# Mutational analysis of a minibinder against a DUF6817 protein

The target is a DUF6817 domain-containing protein from Pseudomonadota.

Target sequence: MNAAHAALLQKLDAHVTSHSRRALLDHLQGTHDLLVEWGNEPDICVAGLFHSIYGTYAFDKRSADMSMRDEIRDVIGAEAERLVDLFCVTDRRCFYEHLGESRFSLRDIVHDRDLDLDRNTLAALIEIEVANILDQIPHRSQKKAQRAAECYADAFTRSRDYISPAAAGAAERCFNAVLTEWGRFNGDRSI

Starting binder sequence: MDEEIKKILKSLYFVYQESGILDPEDFTEEQIEVLKKNKDEIKKEFIKIFKNSESIDELYKEL

Modelled complex:
Amino acid sequence: MNAAHAALLQKLDAHVTSHSRRALLDHLQGTHDLLVEWGNEPDICVAGLFHSIYGTYAFDKRSADMSMRDEIRDVIGAEAERLVDLFCVTDRRCFYEHLGESRFSLRDIVHDRDLDLDRNTLAALIEIEVANILDQIPHRSQKKAQRAAECYADAFTRSRDYISPAAAGAAERCFNAVLTEWGRFNGDRSI
Amino acid sequence: MDEEIKKILKSLYFVYQESGILDPEDFTEEQIEVLKKNKDEIKKEFIKIFKNSESIDELYKEL
Repeated sequence: MNAAHAALLQKLDAHVTSHSRRALLDHLQGTHDLLVEWGNEPDICVAGLFHSIYGTYAFDKRSADMSMRDEIRDVIGAEAERLVDLFCVTDRRCFYEHLGESRFSLRDIVHDRDLDLDRNTLAALIEIEVANILDQIPHRSQKKAQRAAECYADAFTRSRDYISPAAAGAAERCFNAVLTEWGRFNGDRSI
Repeated sequence: MDEEIKKILKSLYFVYQESGILDPEDFTEEQIEVLKKNKDEIKKEFIKIFKNSESIDELYKEL
């Protein structure tokens, strides 16, 4: 992580915010590291590092402040910041409804408006979401990990033409491991 | 809106967006007390944001 990114995340209290029994900073770093490992362009990797910073500002008038976005954009770049904004303000469960569409409309649930997006933007958003979900799995209870597999395994498989082959492989391995562990825990259904 | 309720709604938004799942495991004992104390208002405000009740209803079944 470069020093300017680390300083900005510290200013935004990522190092003291809890997420999935971890510091938020550890989750953001883990998400970034998966995206790098999968060979993504720098803007996508940096968007992963910052992917949830606007989530806490959704209910704060400072979150609507253009100077906050300008400061973040100056540090991480305009394209990374664009992806972070989109990731934070949209209902991520809706991404998979637009597979196969070259252009589509997605709801900004924070500002109550429609966003016109393209295939390449959707592909980036789904790649970030795969990293986001997979980083969380090792740190969740077995029950919560199984719920995540139920929610996302099919959606990530259906997204294989959008996401990197490395991301698709990692998701398959992760969810197969979860299902094997769940099967061992609950697996003798003979009674 | 009460600052206590506003704070818990920020936490609910964050948790739901990050995982799509609301579970008591995601909250401190203090946050769980706020959730129980203010159920009707919190459910109403969550539904206004996400336009569905399923995840917040599942959370409250487990509290």

All structures and outcomes come from comparing computed models, not from measurement.

## Round 1

Consider Gln17 to Ile with Gly20 to Asp: relative to the starting binder, predicted affinity falls sharply. Gln17 originally hydrogen-bonds to the backbone of target Thr90, which an isoleucine side chain cannot do, while Gly20 grazes target Arg93 and Tyr152. The variant cannot be placed reliably, so either mutation could be responsible.

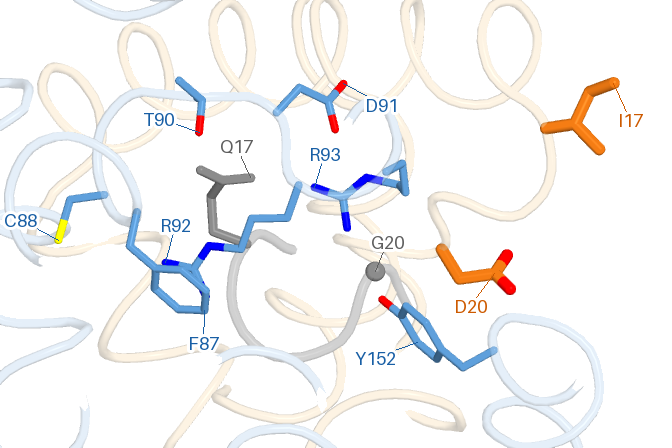
Gln17 to Ile and Gly20 to Asp, overlaid on the earlier pose, with old side chains gray, new ones orange and target residues, including Thr90, Arg92 and Arg93, blue. Dashes in these pictures mark polar contacts in a single prediction; the text follows the consensus of the predictions, so the two can differ.

## Round 2

For Tyr13 to Trp with Glu41 to Lys, the predicted outcome is essentially no change, and the starting sequence remains the working design. Tryptophan keeps the packing against target Phe59, Ile109 and Val110, and trades a hydrogen bond to the target backbone at Cys88 for one at Gly55. Binder Glu18 gains a hydrogen bond to target Ser52 but loses its salt bridge to Arg92. Neither residue at position 41 engages the target steadily.

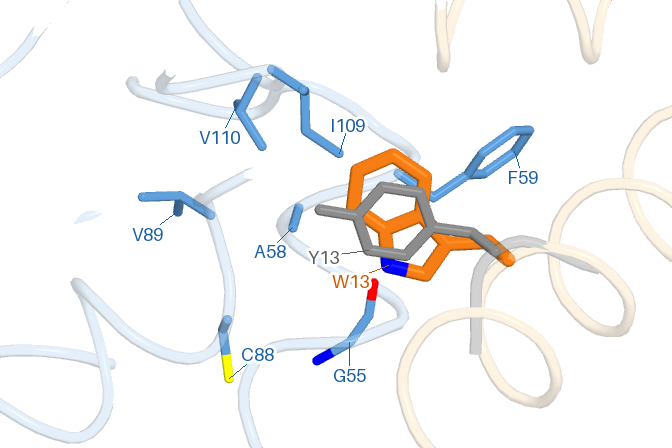
Tyr13 to Trp, with target Gly55, Phe59, Cys88 and Ile109.

## Round 3

The effect of Lys6 to Phe with Gly20 to Glu is predicted to be strongly unfavorable. Both original residues contact the target only lightly, and the variant's placement is uncertain. Together with round 1, this suggests that the binder loop needs glycine's small size or flexibility, although neither round isolates it.

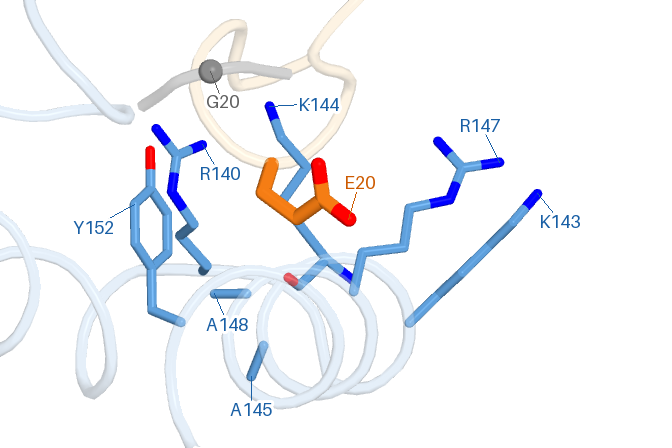
Gly20 to Glu, overlaid on the earlier pose, with target Lys144, Arg147 and Tyr152.

## Round 4

Lys10 to Arg and Tyr16 to Arg, when placed in the working design, shift predicted binding favorably, and both are carried forward. Arg10 retains the salt bridge to target Asp60 and the packing against Phe59, and also reaches Thr56. Arg16 forms a new salt bridge with target Asp91, which may offset its closeness to the positively charged target Arg93. Elsewhere, the backbone of binder Gly20 hydrogen-bonds to that same arginine, and binder Lys51 pairs with target Asp112.

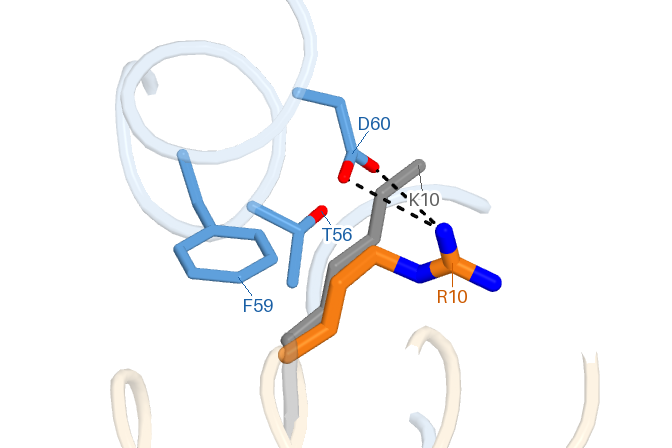
Lys10 to Arg, with target Thr56, Phe59 and Asp60.

## Round 5

If we introduce Ile49 to Leu and Phe50 to Glu, we see looser predicted binding. Both original residues rest against target Ile109, and Ile49 also meets target Phe59. The variant sits differently, with neither replacement in steady contact, suggesting that this hydrophobic patch helps orient the binder's second helix.

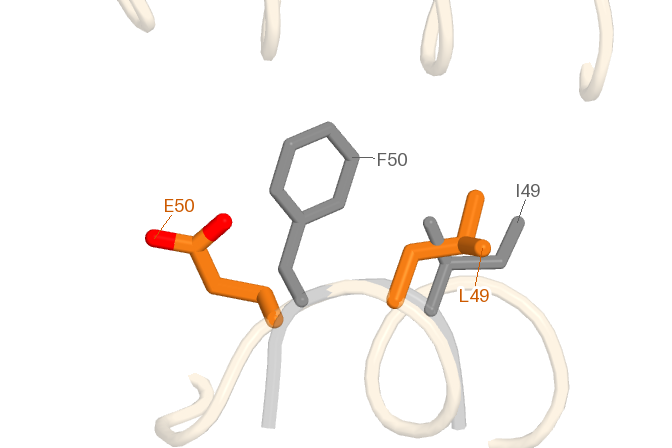
Ile49 to Leu and Phe50 to Glu, with the previous binder overlaid on the new pose.

## Round 6

Consider Arg16 to Thr with Ile21 to Leu: modelled affinity drops far below that of the working design. Threonine cannot keep the salt bridge to target Asp91, and leucine may fit less well where Ile21 lies against target Lys144, Arg147, Ala148 and Cys151. No dependable complex emerges to distinguish these explanations.

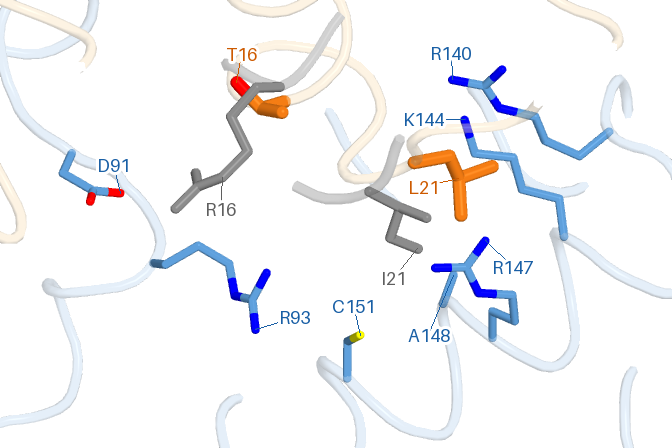
Arg16 to Thr and Ile21 to Leu, overlaid on the earlier pose, with target Asp91, Arg93 and Ala148.

## Round 7

For Tyr13 to Pro with Leu22 to Asn, the computed outcome is a large loss. Tyr13 normally contacts target Phe59, Ile109 and Cys88, while the Leu22 backbone hydrogen-bonds to target Arg147. The new contacts are uncertain, but proline removes the aromatic ring and probably distorts the binder's first helix.

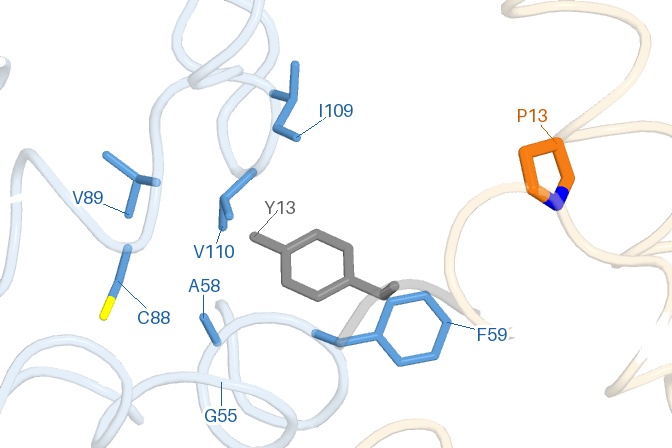
Tyr13 to Pro, overlaid on the earlier pose, with target Phe59, Cys88 and Ile109.

## Round 8

The expected effect of Gln17 to Asp with Glu25 to Arg is highly unfavorable, and no reliable arrangement is found. Aspartate cannot donate glutamine's hydrogen bonds to the target backbone at Cys88 and Thr90. Glu25 contacts target Ser141 and Lys144, so an arginine there may meet charge repulsion.

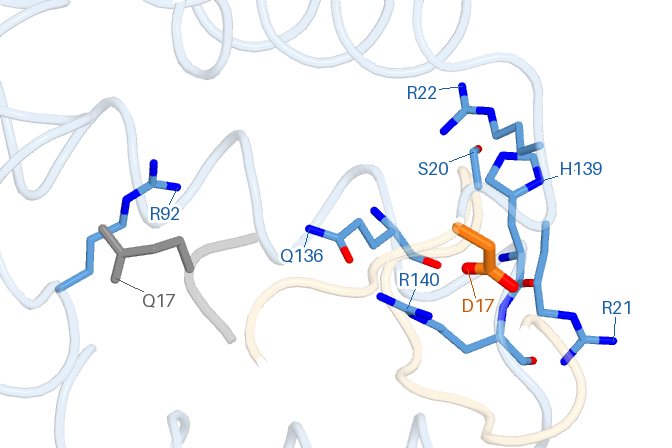
Gln17 to Asp, overlaid on the earlier pose, with target Arg92 and Gln136.

## Round 9

Glu18 to Gln and Ile21 to Glu, placed in the working design, greatly weaken predicted binding. Gln18 keeps hydrogen bonds to target His27 and His51 but lacks the salt bridge to target Arg92. Glu21 only brushes the target helix around Ala148, where isoleucine fits closely. Lost charge pairing and lost packing plausibly both contribute.

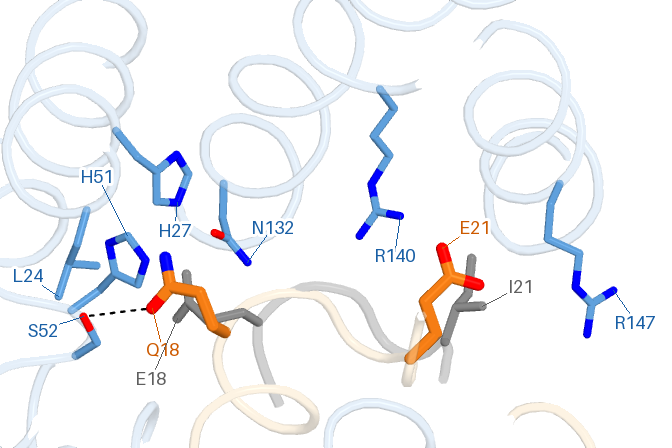
Glu18 to Gln and Ile21 to Glu, with target His27, His51 and Arg147.

## Round 10

If we introduce Arg10 to Val and Gln17 to Ile, modelled binding becomes much looser. Val10 still touches target Phe59 but gives up Thr56 and the Asp60 salt bridge. Ile17 stays against target Arg92 without the hydrogen bonds to Cys88 and Thr90. Packing alone appears insufficient at one or both positions.

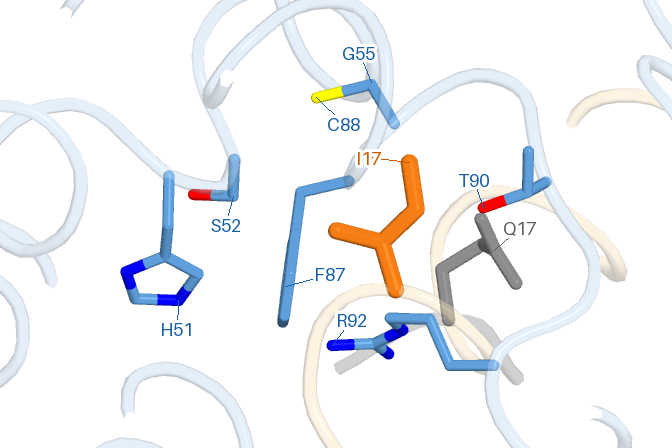
Gln17 to Ile, with target Cys88, Thr90 and Arg92.

## Round 11

Consider Leu9 to Pro with Asp23 to Leu: predicted affinity is greatly lowered, and the binder's position is unresolved. The mutations remove a leucine that lies against target Phe59 and an aspartate that pairs with target Lys143 and Arg147. As in round 7, proline may disrupt the first helix.

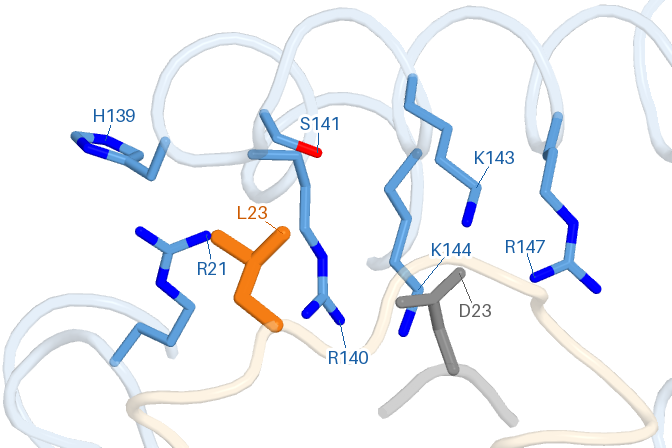
Asp23 to Leu, overlaid on the earlier pose, with target Lys143, Lys144 and Arg147.

## Round 12

For Ser11 to Thr with Tyr13 to Leu, the predicted outcome is a wash, and neither is kept. Position 11 makes little contact before or after. Leu13 holds on to target Phe59 but loses Ile109 and the Cys88 hydrogen bond, while binder Gln17 picks up target Ile109. That hydrogen bond therefore seems dispensable.

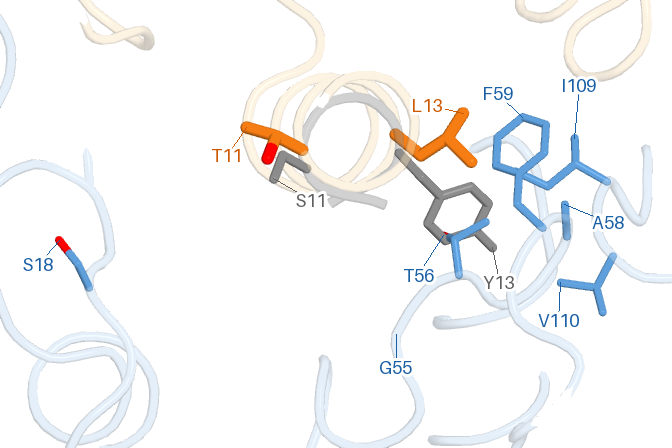
Ser11 to Thr and Tyr13 to Leu, with target Ser18, Phe59 and Ile109.

## Round 13

The computed effect of Val15 to Ile with Ile21 to Trp is strongly unfavorable. Position 15 loses only glancing contacts with target His19 and Lys144, and Trp21 meets the same target residues as isoleucine. The contacts do not explain the loss, though tryptophan may be too bulky.

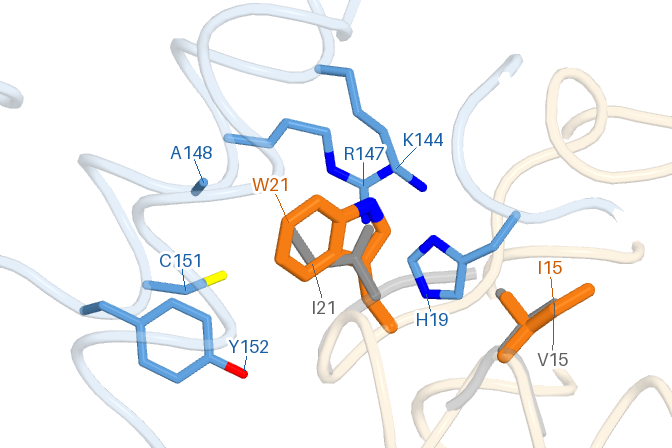
Val15 to Ile and Ile21 to Trp, with target His19, Lys144, Ala148 and Cys151.

## Round 14

Ser11 to Asp and Glu18 to Gln, added to the working design, shift predicted binding unfavorably. Asp11 has no stable partner, and Gln18 loses both the salt bridge to target Arg92 and the hydrogen bond to target His51. Because Ser11 is peripheral, the missing charge at position 18 is the likelier cause.

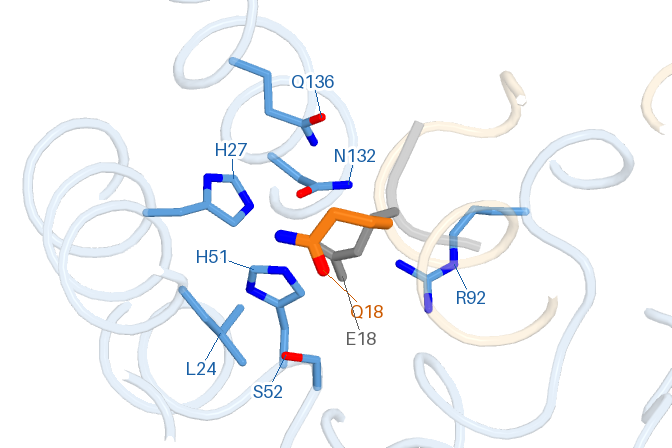
Glu18 to Gln, with target His27, His51 and Arg92.

## Round 15

If we introduce Ser11 to Ile and Asp23 to Ala, we see tighter predicted binding, and both join the working design. Ile11 makes no lasting contact, and Ala23 forfeits the salt bridges to target Lys143 and Arg147. Binder Lys51 also loses target Asp112, while binder Glu25 gains a hydrogen bond to the backbone of target Ser141. These contacts do not readily account for the gain.

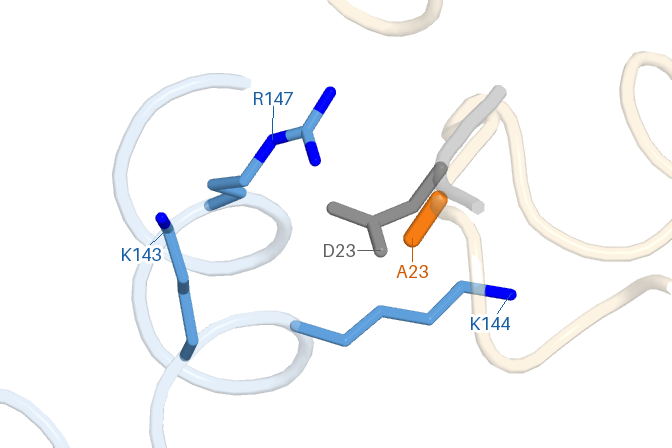
Asp23 to Ala, with target Lys143, Lys144 and Arg147.

## Round 16

Consider Glu18 to Lys with Glu58 to Asp: expected affinity is lowered. Lys18 keeps its backbone hydrogen bonds to target Asn132 and Gln136, but loses the side-chain bonds to His27, His51 and Arg92, consistent with a site that prefers an acid. In the third helix, the shorter Asp58 no longer forms a salt bridge with target Arg147.

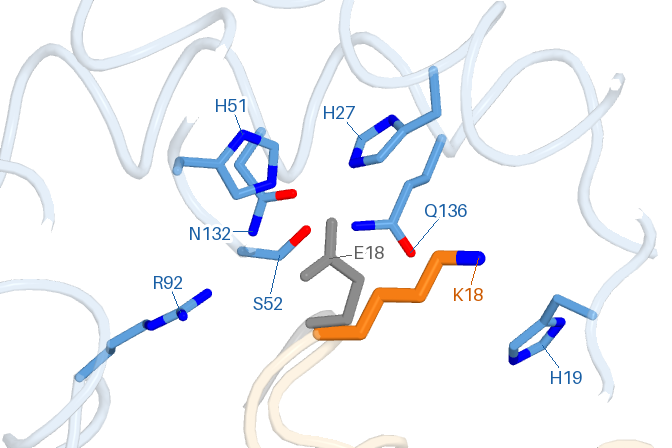
Glu18 to Lys, with target His27, His51, Arg92 and Gln136.

## Round 17

For Arg16 to Glu with Ala23 to Gln, the predicted outcome is a large loss. Gln23 gains packing against target Lys144, but Glu16 loses the salt bridge to target Asp91 and may be repelled by it. The binder shifts, separating its Arg10 from target Thr56 and its Tyr13 from target Cys88 and Ile109.

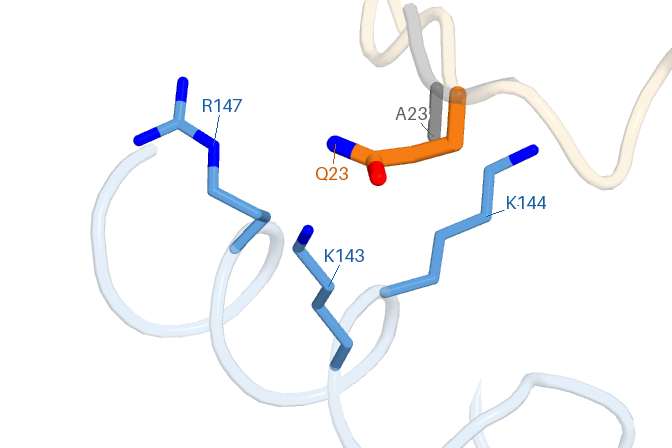
Ala23 to Gln, with target Lys143, Lys144 and Arg147.

## Final design and target preferences

The best design comes from round 15 and carries Lys10 to Arg, Ser11 to Ile, Tyr16 to Arg and Asp23 to Ala. It is predicted to bind far better than the starting binder, with a confidently modelled interface.

Final sequence: MDEEIKKILRILYFVRQESGILAPEDFTEEQIEVLKKNKDEIKKEFIKIFKNSESIDELYKEL

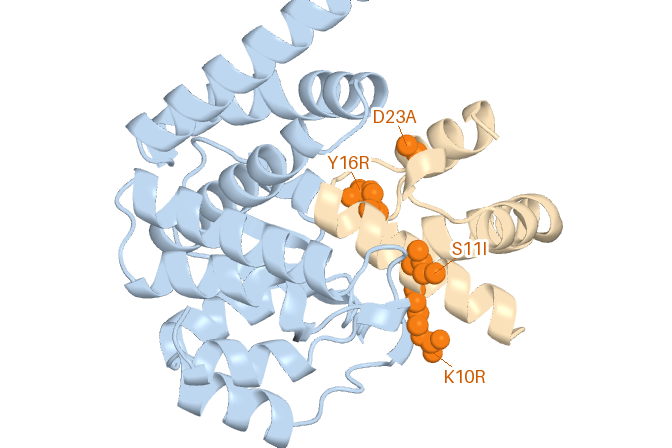
The final complex, with the target pale blue, the binder pale orange and side chains that differ from the start as orange spheres.

Because the mutations come in pairs, preferences at single positions are inferences. On the binder's first helix, the predictions favor arginines at 10 and 16 facing target Asp60 and Asp91, glutamine at 17 bonding to the target backbone, and glutamate at 18 meeting target His27, His51 and Arg92. Position 13 accepts tyrosine, tryptophan or leucine against target Phe59.

Beyond that helix, the models favor glycine at 20, isoleucine at 21 against the target helix around Ala148, and hydrophobic residues at 49 and 50 covering target Ile109. Isoleucine at 11 and alanine at 23 are favored together despite making little contact. The predictions argue against proline in the first helix, acids at 16, 17, 20, 21 or 50, a differently shaped side chain at 21, and removal of the negative charge at 18.